Substitutions in a minibinder against an MDGA2 Ig-like domain

The target is an Ig-like domain of rat MAM domain-containing glycosylphosphatidylinositol anchor protein 2 (MDGA2).

Target sequence: PDPYHKDDNIQIGREVKISCQVEAVPSEELTFSWFKNGRPLRSSERMVITQTDPDVSPGTTNLDIIDLKFTDFGTYTCVASLKGGGISDISIDVNIS

Starting binder sequence: MKFKSKEEAKEYFRERLKERLEREGIPIEEIPEEDLEYMAETMLKHGIDAEILVRIYAKYFKN

The two are predicted to dock like this:
Amino acid sequence: PDPYHKDDNIQIGREVKISCQVEAVPSEELTFSWFKNGRPLRSSERMVITQTDPDVSPGTTNLDIIDLKFTDFGTYTCVASLKGGGISDISIDVNIS
Amino acid sequence: MKFKSKEEAKEYFRERLKERLEREGIPIEEIPEEDLEYMAETMLKHGIDAEILVRIYAKYFKN
């Protein structure tokens, strides 16, 4: 699957969702970490990190940016790693501007 | 690579980052302690390859 992200509804004050999907077997063994402009990004009141129900979209992590501010523009990176190893870790960059 | 402690992981990340920044000709700046803590915990808890984390974090120092 293509980790495609649609930017056509980016507006200050609105919610923006960024999704990363990684094909791995077993997908439930995947772990995800998010970064903004290289620095670690942690969950907060405005930055909500979730995983989509595996029955709906396996291997998918989401970052919801609530009440978008100009300071939220930048490059967001999600990194996926398979527990126990066996494959190289994967990173995906998404620009918000 | 397995680390015996968070401090060992922090030192490993710091050294790998410094080596990369020097190789790329990027000025070395202080690493925020909270970021270093996060990277170390990420390597210990999730086993993410340090080189990937270093590559990502190095972007912070560019431009």

Every structure and binding outcome here is a computer prediction, and none has been measured.

We need a binder at least as good as our first reference, the starting design. Does the I48F mutant clear that bar? Result: yes, it is predicted to surpass it. In the loop between binder helices 2 and 3, Ile48 rests on target Val79 and Ser81. Phe48 keeps these and also reaches target Thr31, Phe32 and Ser33, so the broader ring probably helps by covering more of the strands. This mutant becomes the reference.

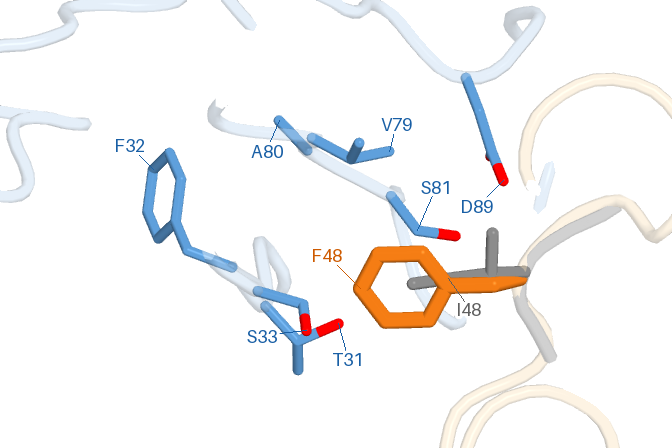
I48F near target Thr31, Ser33, Val79 and Ser81, with the old side chain gray, the new one orange and target residues blue. In every panel, a dashed line is a polar contact in that particular model; some don't hold up in repeat predictions, and the text doesn't count them.

Could F48M/L53V/Y60M boost affinity for the target? Result: no, predicted binding drops sharply. In the reference, Phe48 covers the strands, while Leu53 and Tyr60 on helix 3 lie against target Phe35 and Arg39. The mutant has no reliably modelled position on the target. Removing aromatic rings and shortening Leu53 may cost too much packing, but we cannot divide the blame.

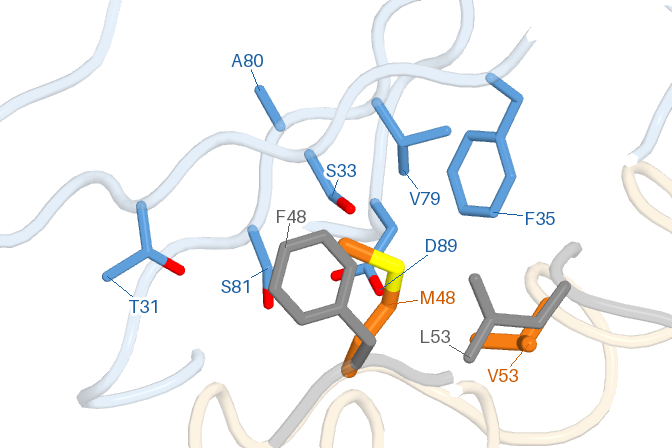
F48M and L53V laid onto the reference pose, near target Phe35, Val79 and Ser81.

Would the M39A/F48K/I52L mutant bind less well than the reference? Result: yes, far less well in the prediction. Binder Met39, on helix 2, normally touches target Phe35 and Pro40, and Ile52, on helix 3, touches target Val79, Asp89, Ile90 and Ser91. No dependable complex emerges. Trimming Met39, reshaping Ile52 and putting a charge in place of the Phe48 ring could each disturb the packing.

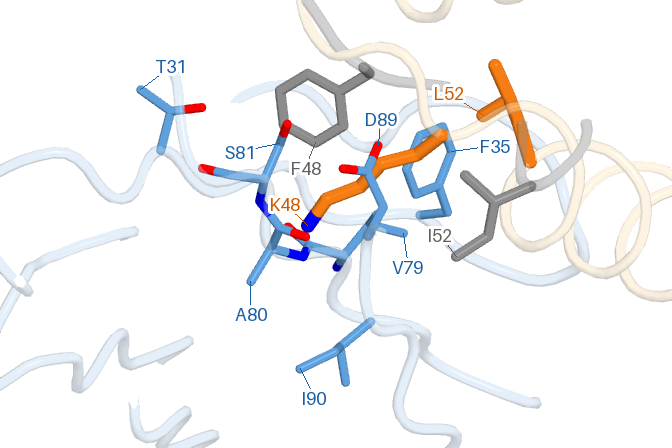
F48K and I52L laid onto the reference pose, near target Val79, Asp89 and Ile90.

Good or bad for binding: H46K? Result: predicted to be very bad. His46, late in helix 2, only grazes target Thr31 and Ser81, yet with lysine there the binder's placement becomes uncertain. Such light contacts do not explain so large a loss.

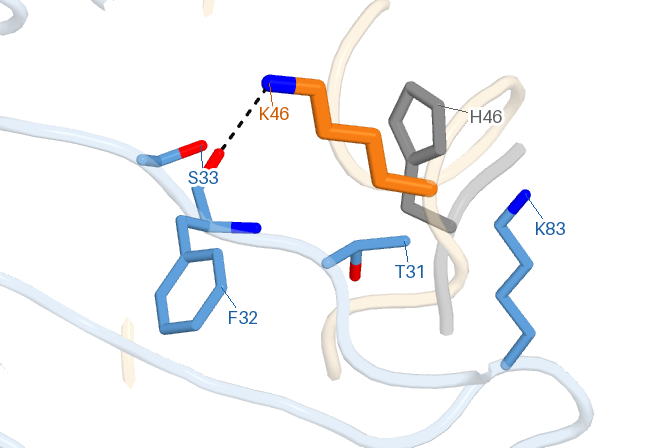
H46K near target Thr31, Phe32, Ser33 and Lys83.

Suppose T42D were present. Would this become a poorer binder? Result: no, a better one by prediction. Binder Thr42, on helix 2, has no lasting contact with the target. Asp42 hydrogen-bonds to target Ser33 and forms a salt bridge with target Arg42. These gains seem to outweigh losses nearby, where binder Glu34 leaves target Arg39 and binder Tyr38 leaves target Ser33 and Phe35. The reference now carries T42D/I48F.

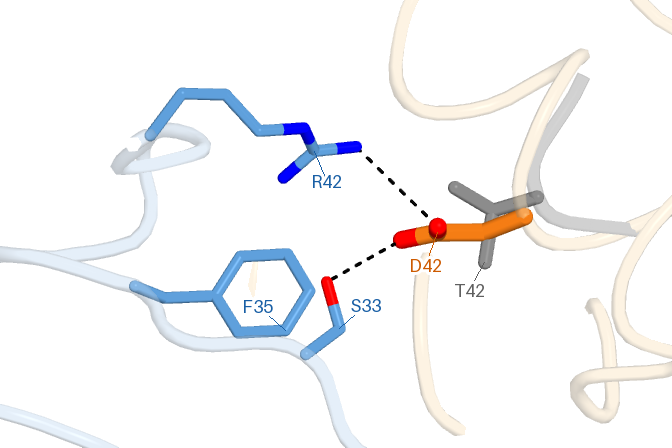
T42D near target Ser33, Phe35 and Arg42.

Is complex formation favoured or disfavoured by F48Y/R55T/Y60N? Result: strongly disfavoured in the model. Tyr48 keeps most of the ring's packing and adds hydrogen bonds to the target backbone from Thr31 to Ser33. On helix 3, Asn60 still touches target Arg39, but Thr55 loses the hydrogen bond from Arg55 to target Ser91. That loss may matter, though no substitution is isolated here.

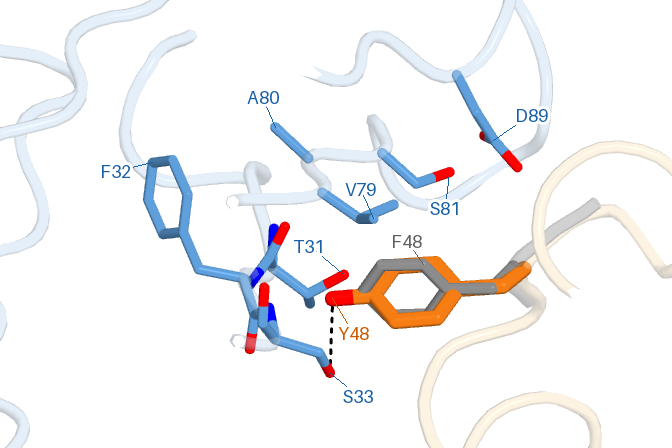
F48Y near target Thr31, Phe32, Ser33 and Val79.

Does D42L/H46I/F61Y at least match the reference? Result: no, it is predicted to fall far short, with no trustworthy bound arrangement. Leucine cannot make the polar bonds of Asp42 to target Ser33 and Arg42, which is one plausible cause. His46 only brushes the target and Phe61, on helix 3, has no regular contact, but their replacements may contribute too.

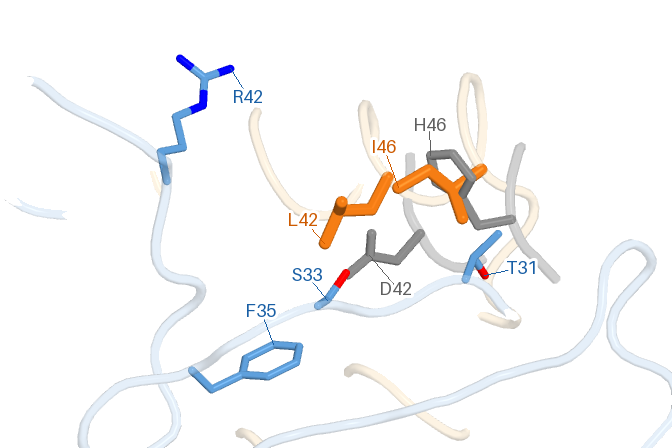
D42L and H46I near target Thr31, Ser33 and Arg42.

Could H46K boost affinity with Asp42 in place? Result: no, predicted binding falls. Where histidine made glancing contact, Lys46 lies against target Thr31 and hydrogen-bonds with it and with the backbone of target Phe32. However, binder Asp42 loses its bridge to target Arg42, Phe48 leaves target Thr31, and Met39 leaves target Pro40. Lysine and the Phe48 ring may be competing for the same spot.

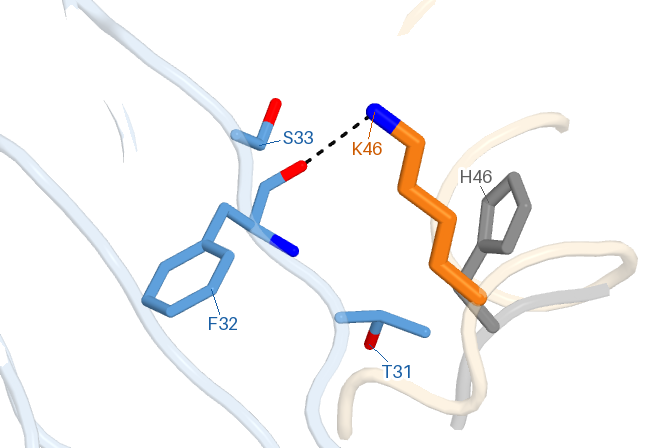
H46K beside target Thr31, Phe32 and Ser33.

Would D42N bind less well than the reference? Result: yes, less well, as modelled. Asparagine has nearly the shape of aspartate and keeps the hydrogen bond to target Ser33, but it is neutral and cannot form the salt bridge with target Arg42. Binder Glu34 and Tyr38 recover their earlier contacts without making up the difference, which suggests that the negative charge itself is useful.

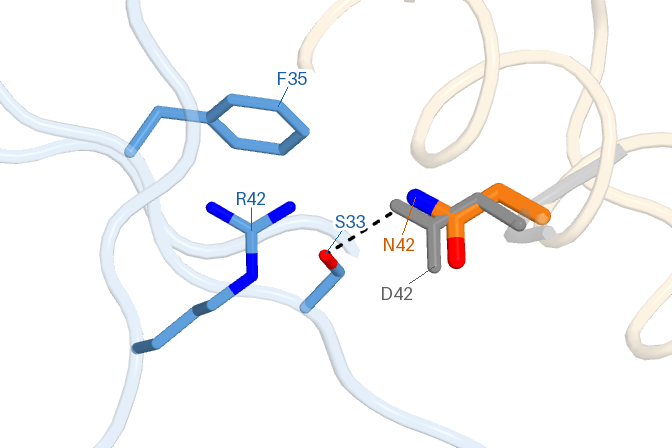
D42N near target Ser33, Phe35 and Arg42.

Good or bad for binding: D35N/M39Q/L53Y? Result: very bad, according to the prediction. In the reference, Asp35 on helix 2 pairs with target Arg39 and touches target Pro40, while Met39 and Leu53 meet target Phe35. The mutant cannot be placed with confidence. It removes a charge and brings polar groups to a hydrophobic patch, and either could be costly.

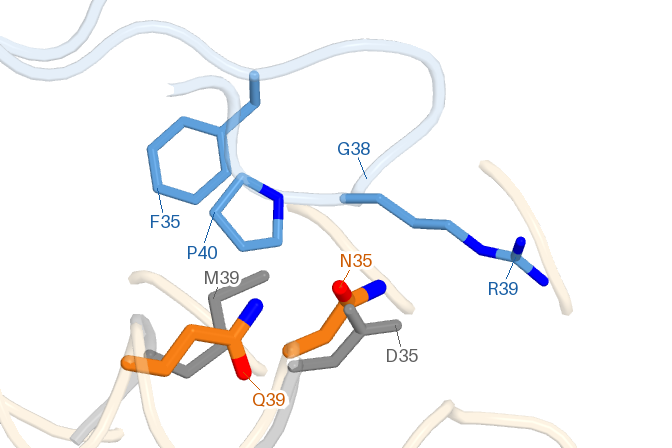
M39Q and D35N near target Phe35, Arg39 and Pro40.

Suppose Y38F/F48L were present. Would the binder be poorer? Result: yes, it is expected to be much poorer. On helix 2, Tyr38 lies against target Pro40 and Arg42, whereas Phe38 keeps only Pro40. Leu48 gives up the ring's broad coverage and merely skims target Ser33. Both sites lose packing, so either may be responsible.

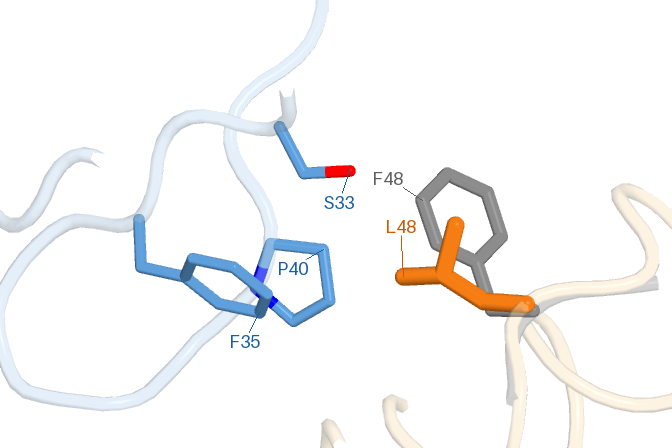
F48L, with the old binder laid onto the new pose, and target Ser33, Phe35 and Pro40.

Is complex formation favoured or disfavoured by Y38K? Result: heavily disfavoured in the prediction. Lys38 still touches target Pro40 and Arg42 and adds a hydrogen bond to target Ser33. But binder Asp42 loses its salt bridge, and Met39 comes away from target Phe35. A flexible, positive side chain beside target Arg42 is probably a poor stand-in for an aromatic ring.

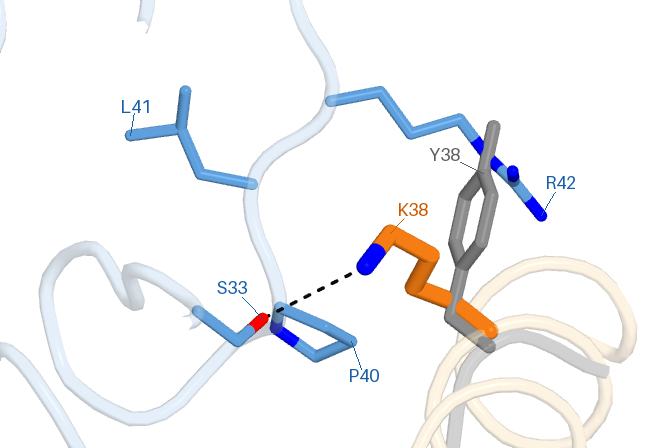
Y38K near target Ser33, Pro40 and Arg42.

Does D49K meet the standard set by the reference? Result: no, its predicted binding is far weaker. Asp49, in the binder's loop, makes a backbone hydrogen bond with target Asp89. We might expect lysine to suit an acidic neighbour, yet Lys49 holds no contact, and binder Met39 and Asp42 slip from target Phe35 and Arg42. Perhaps a short side chain is needed to shape the loop where helix 3 begins.

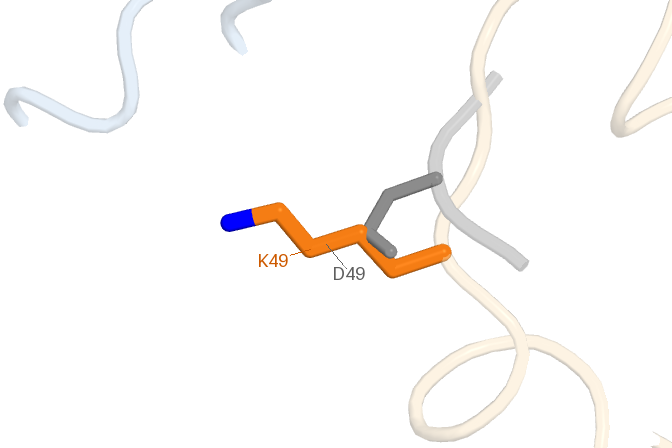
D49K, with the old binder laid onto the new pose and no target residue close enough to draw.

Could M39V/D49S boost affinity? Result: yes, predicted binding improves. Val39 touches target Phe35 and Pro40 more lightly than methionine did, and Ser49 keeps the backbone hydrogen bond with target Asp89. Binder Glu34 regains target Arg39 and Tyr38 regains target Ser33 and Phe35, although Asp42 loses its salt bridge. Removing a negative charge beside target Asp89 may help, but neither substitution is tested alone. Both join the reference.

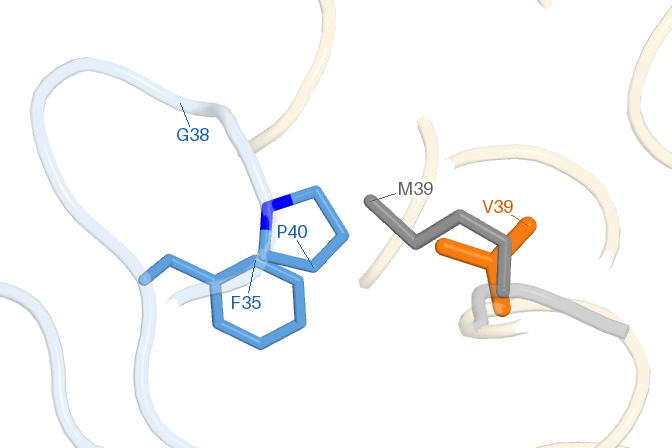
M39V near target Phe35, Gly38 and Pro40.

Would I52L bind less well than this reference? Result: yes, the model has it binding less well. Leu52 stays on target Val79 and Asp89 but loses target Ile90 and Ser91. Binder Asp42 recovers its bridge, while Glu34 and Tyr38 lose the contacts they had just regained. Leucine is the same size as isoleucine, so the difference probably lies in where it branches.

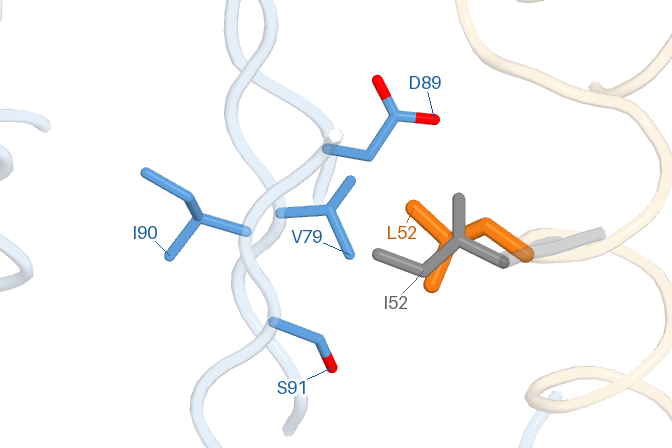
I52L near target Val79, Asp89, Ile90 and Ser91.

Good or bad for binding: E29R/H46K/F48I? Result: good, by prediction. Loop position 29 stays clear of the target with either side chain. Lys46 again engages target Thr31 and the Phe32 backbone, while Ile48 draws back to target Val79, and binder Ser49 adds a hydrogen bond to target Asp89. Lysine did harm both times it accompanied Phe48, so the smaller isoleucine may give it room, though the rest of the binder also differs. All three substitutions enter the reference.

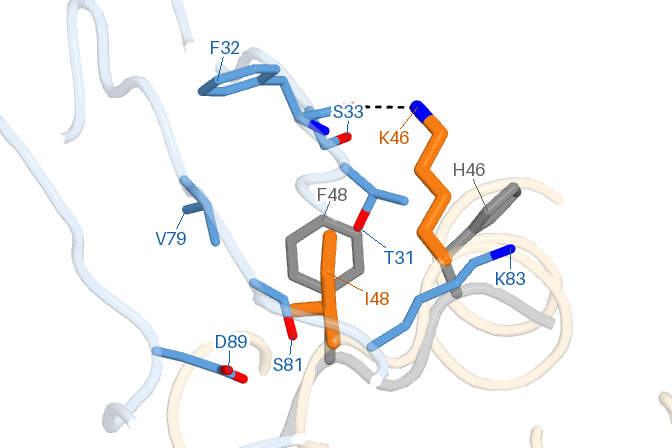
F48I and H46K near target Thr31, Phe32, Val79 and Ser81.

Suppose I52M were present. Would we have a poorer binder? Result: no, it is predicted to be about as good as before. Met52 covers target Val79, Asp89, Ile90 and Ser91 just as isoleucine does, and binder Lys46 gains a hydrogen bond to target Ser33. The flexible chain seems to preserve the reach that leucine lacked. The reference keeps Ile52.

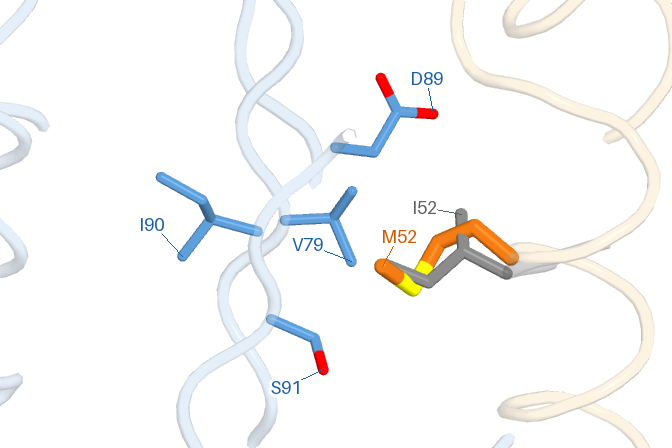
I52M near target Val79, Asp89, Ile90 and Ser91.

Is complex formation favoured or disfavoured by E34Q/L53N/K59N? Result: greatly disfavoured, as computed. On helix 2, Glu34 forms salt bridges with target Arg39 and Arg42, whereas Gln34 only grazes Arg42. On helix 3, Asn53 hardly meets target Phe35, where leucine packed, and Asn59 loses the bridge from Lys59 to target Asp93. Charge pairing and hydrophobic contact go together, so their costs cannot be separated.

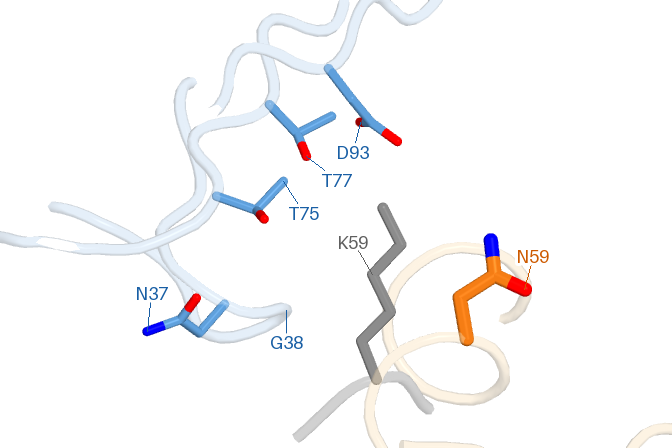
K59N near target Asn37, Thr77 and Asp93.

The best design overall is the reference reached with E29R/H46K/F48I. It differs from the start by E29R/M39V/T42D/H46K/D49S, with position 48 back at isoleucine. Its interface is confidently modelled, and its predicted binding is far better than that of the starting design.

Final binder sequence: MKFKSKEEAKEYFRERLKERLEREGIPIREIPEEDLEYVAEDMLKKGISAEILVRIYAKYFKN

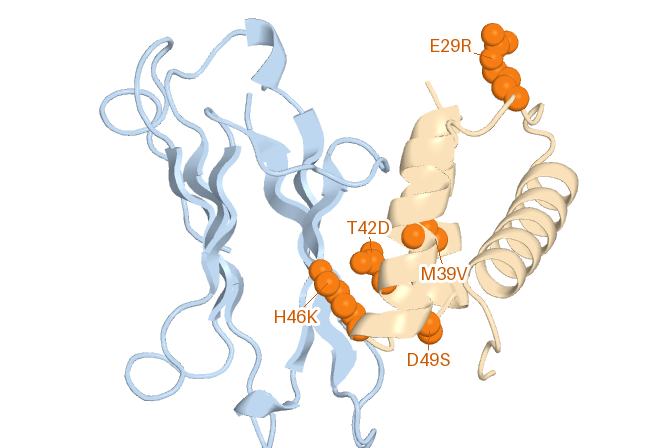
The final complex, with the target pale blue, the binder pale orange and side chains that differ from the start as orange spheres.

What does this target want from a binder? The predictions favour hydrophobic cover over its strands: binder Ile48 on target Val79, isoleucine or methionine at 52 reaching target Ile90 and Ser91, and Leu53 and Ile56 on target Phe35. Binder Tyr38, Tyr57 and Tyr60 lay aromatic rings along the target loop from Arg39 to Arg42.

Around this packing, they favour complementary polar groups. Acidic binder residues 34 and 35 face target Arg39 and Arg42, and binder Asp42 bonds to target Ser33, even though its salt bridge is absent from the final model. Binder Arg55 meets target Ser91, Lys59 meets target Asp93, and a short residue at 49 holds target Asp89. Positions 46 and 48 are best chosen together, since the models favour Phe48 beside histidine, and Lys46 only in a design with Ile48.

The predictions argue against lysine at binder positions 38 or 49, leucine at 52, and neutralising Asp42. Mutants that alter several packing residues or salt bridges at once mostly fare much worse, although they cannot tell us which substitution matters most.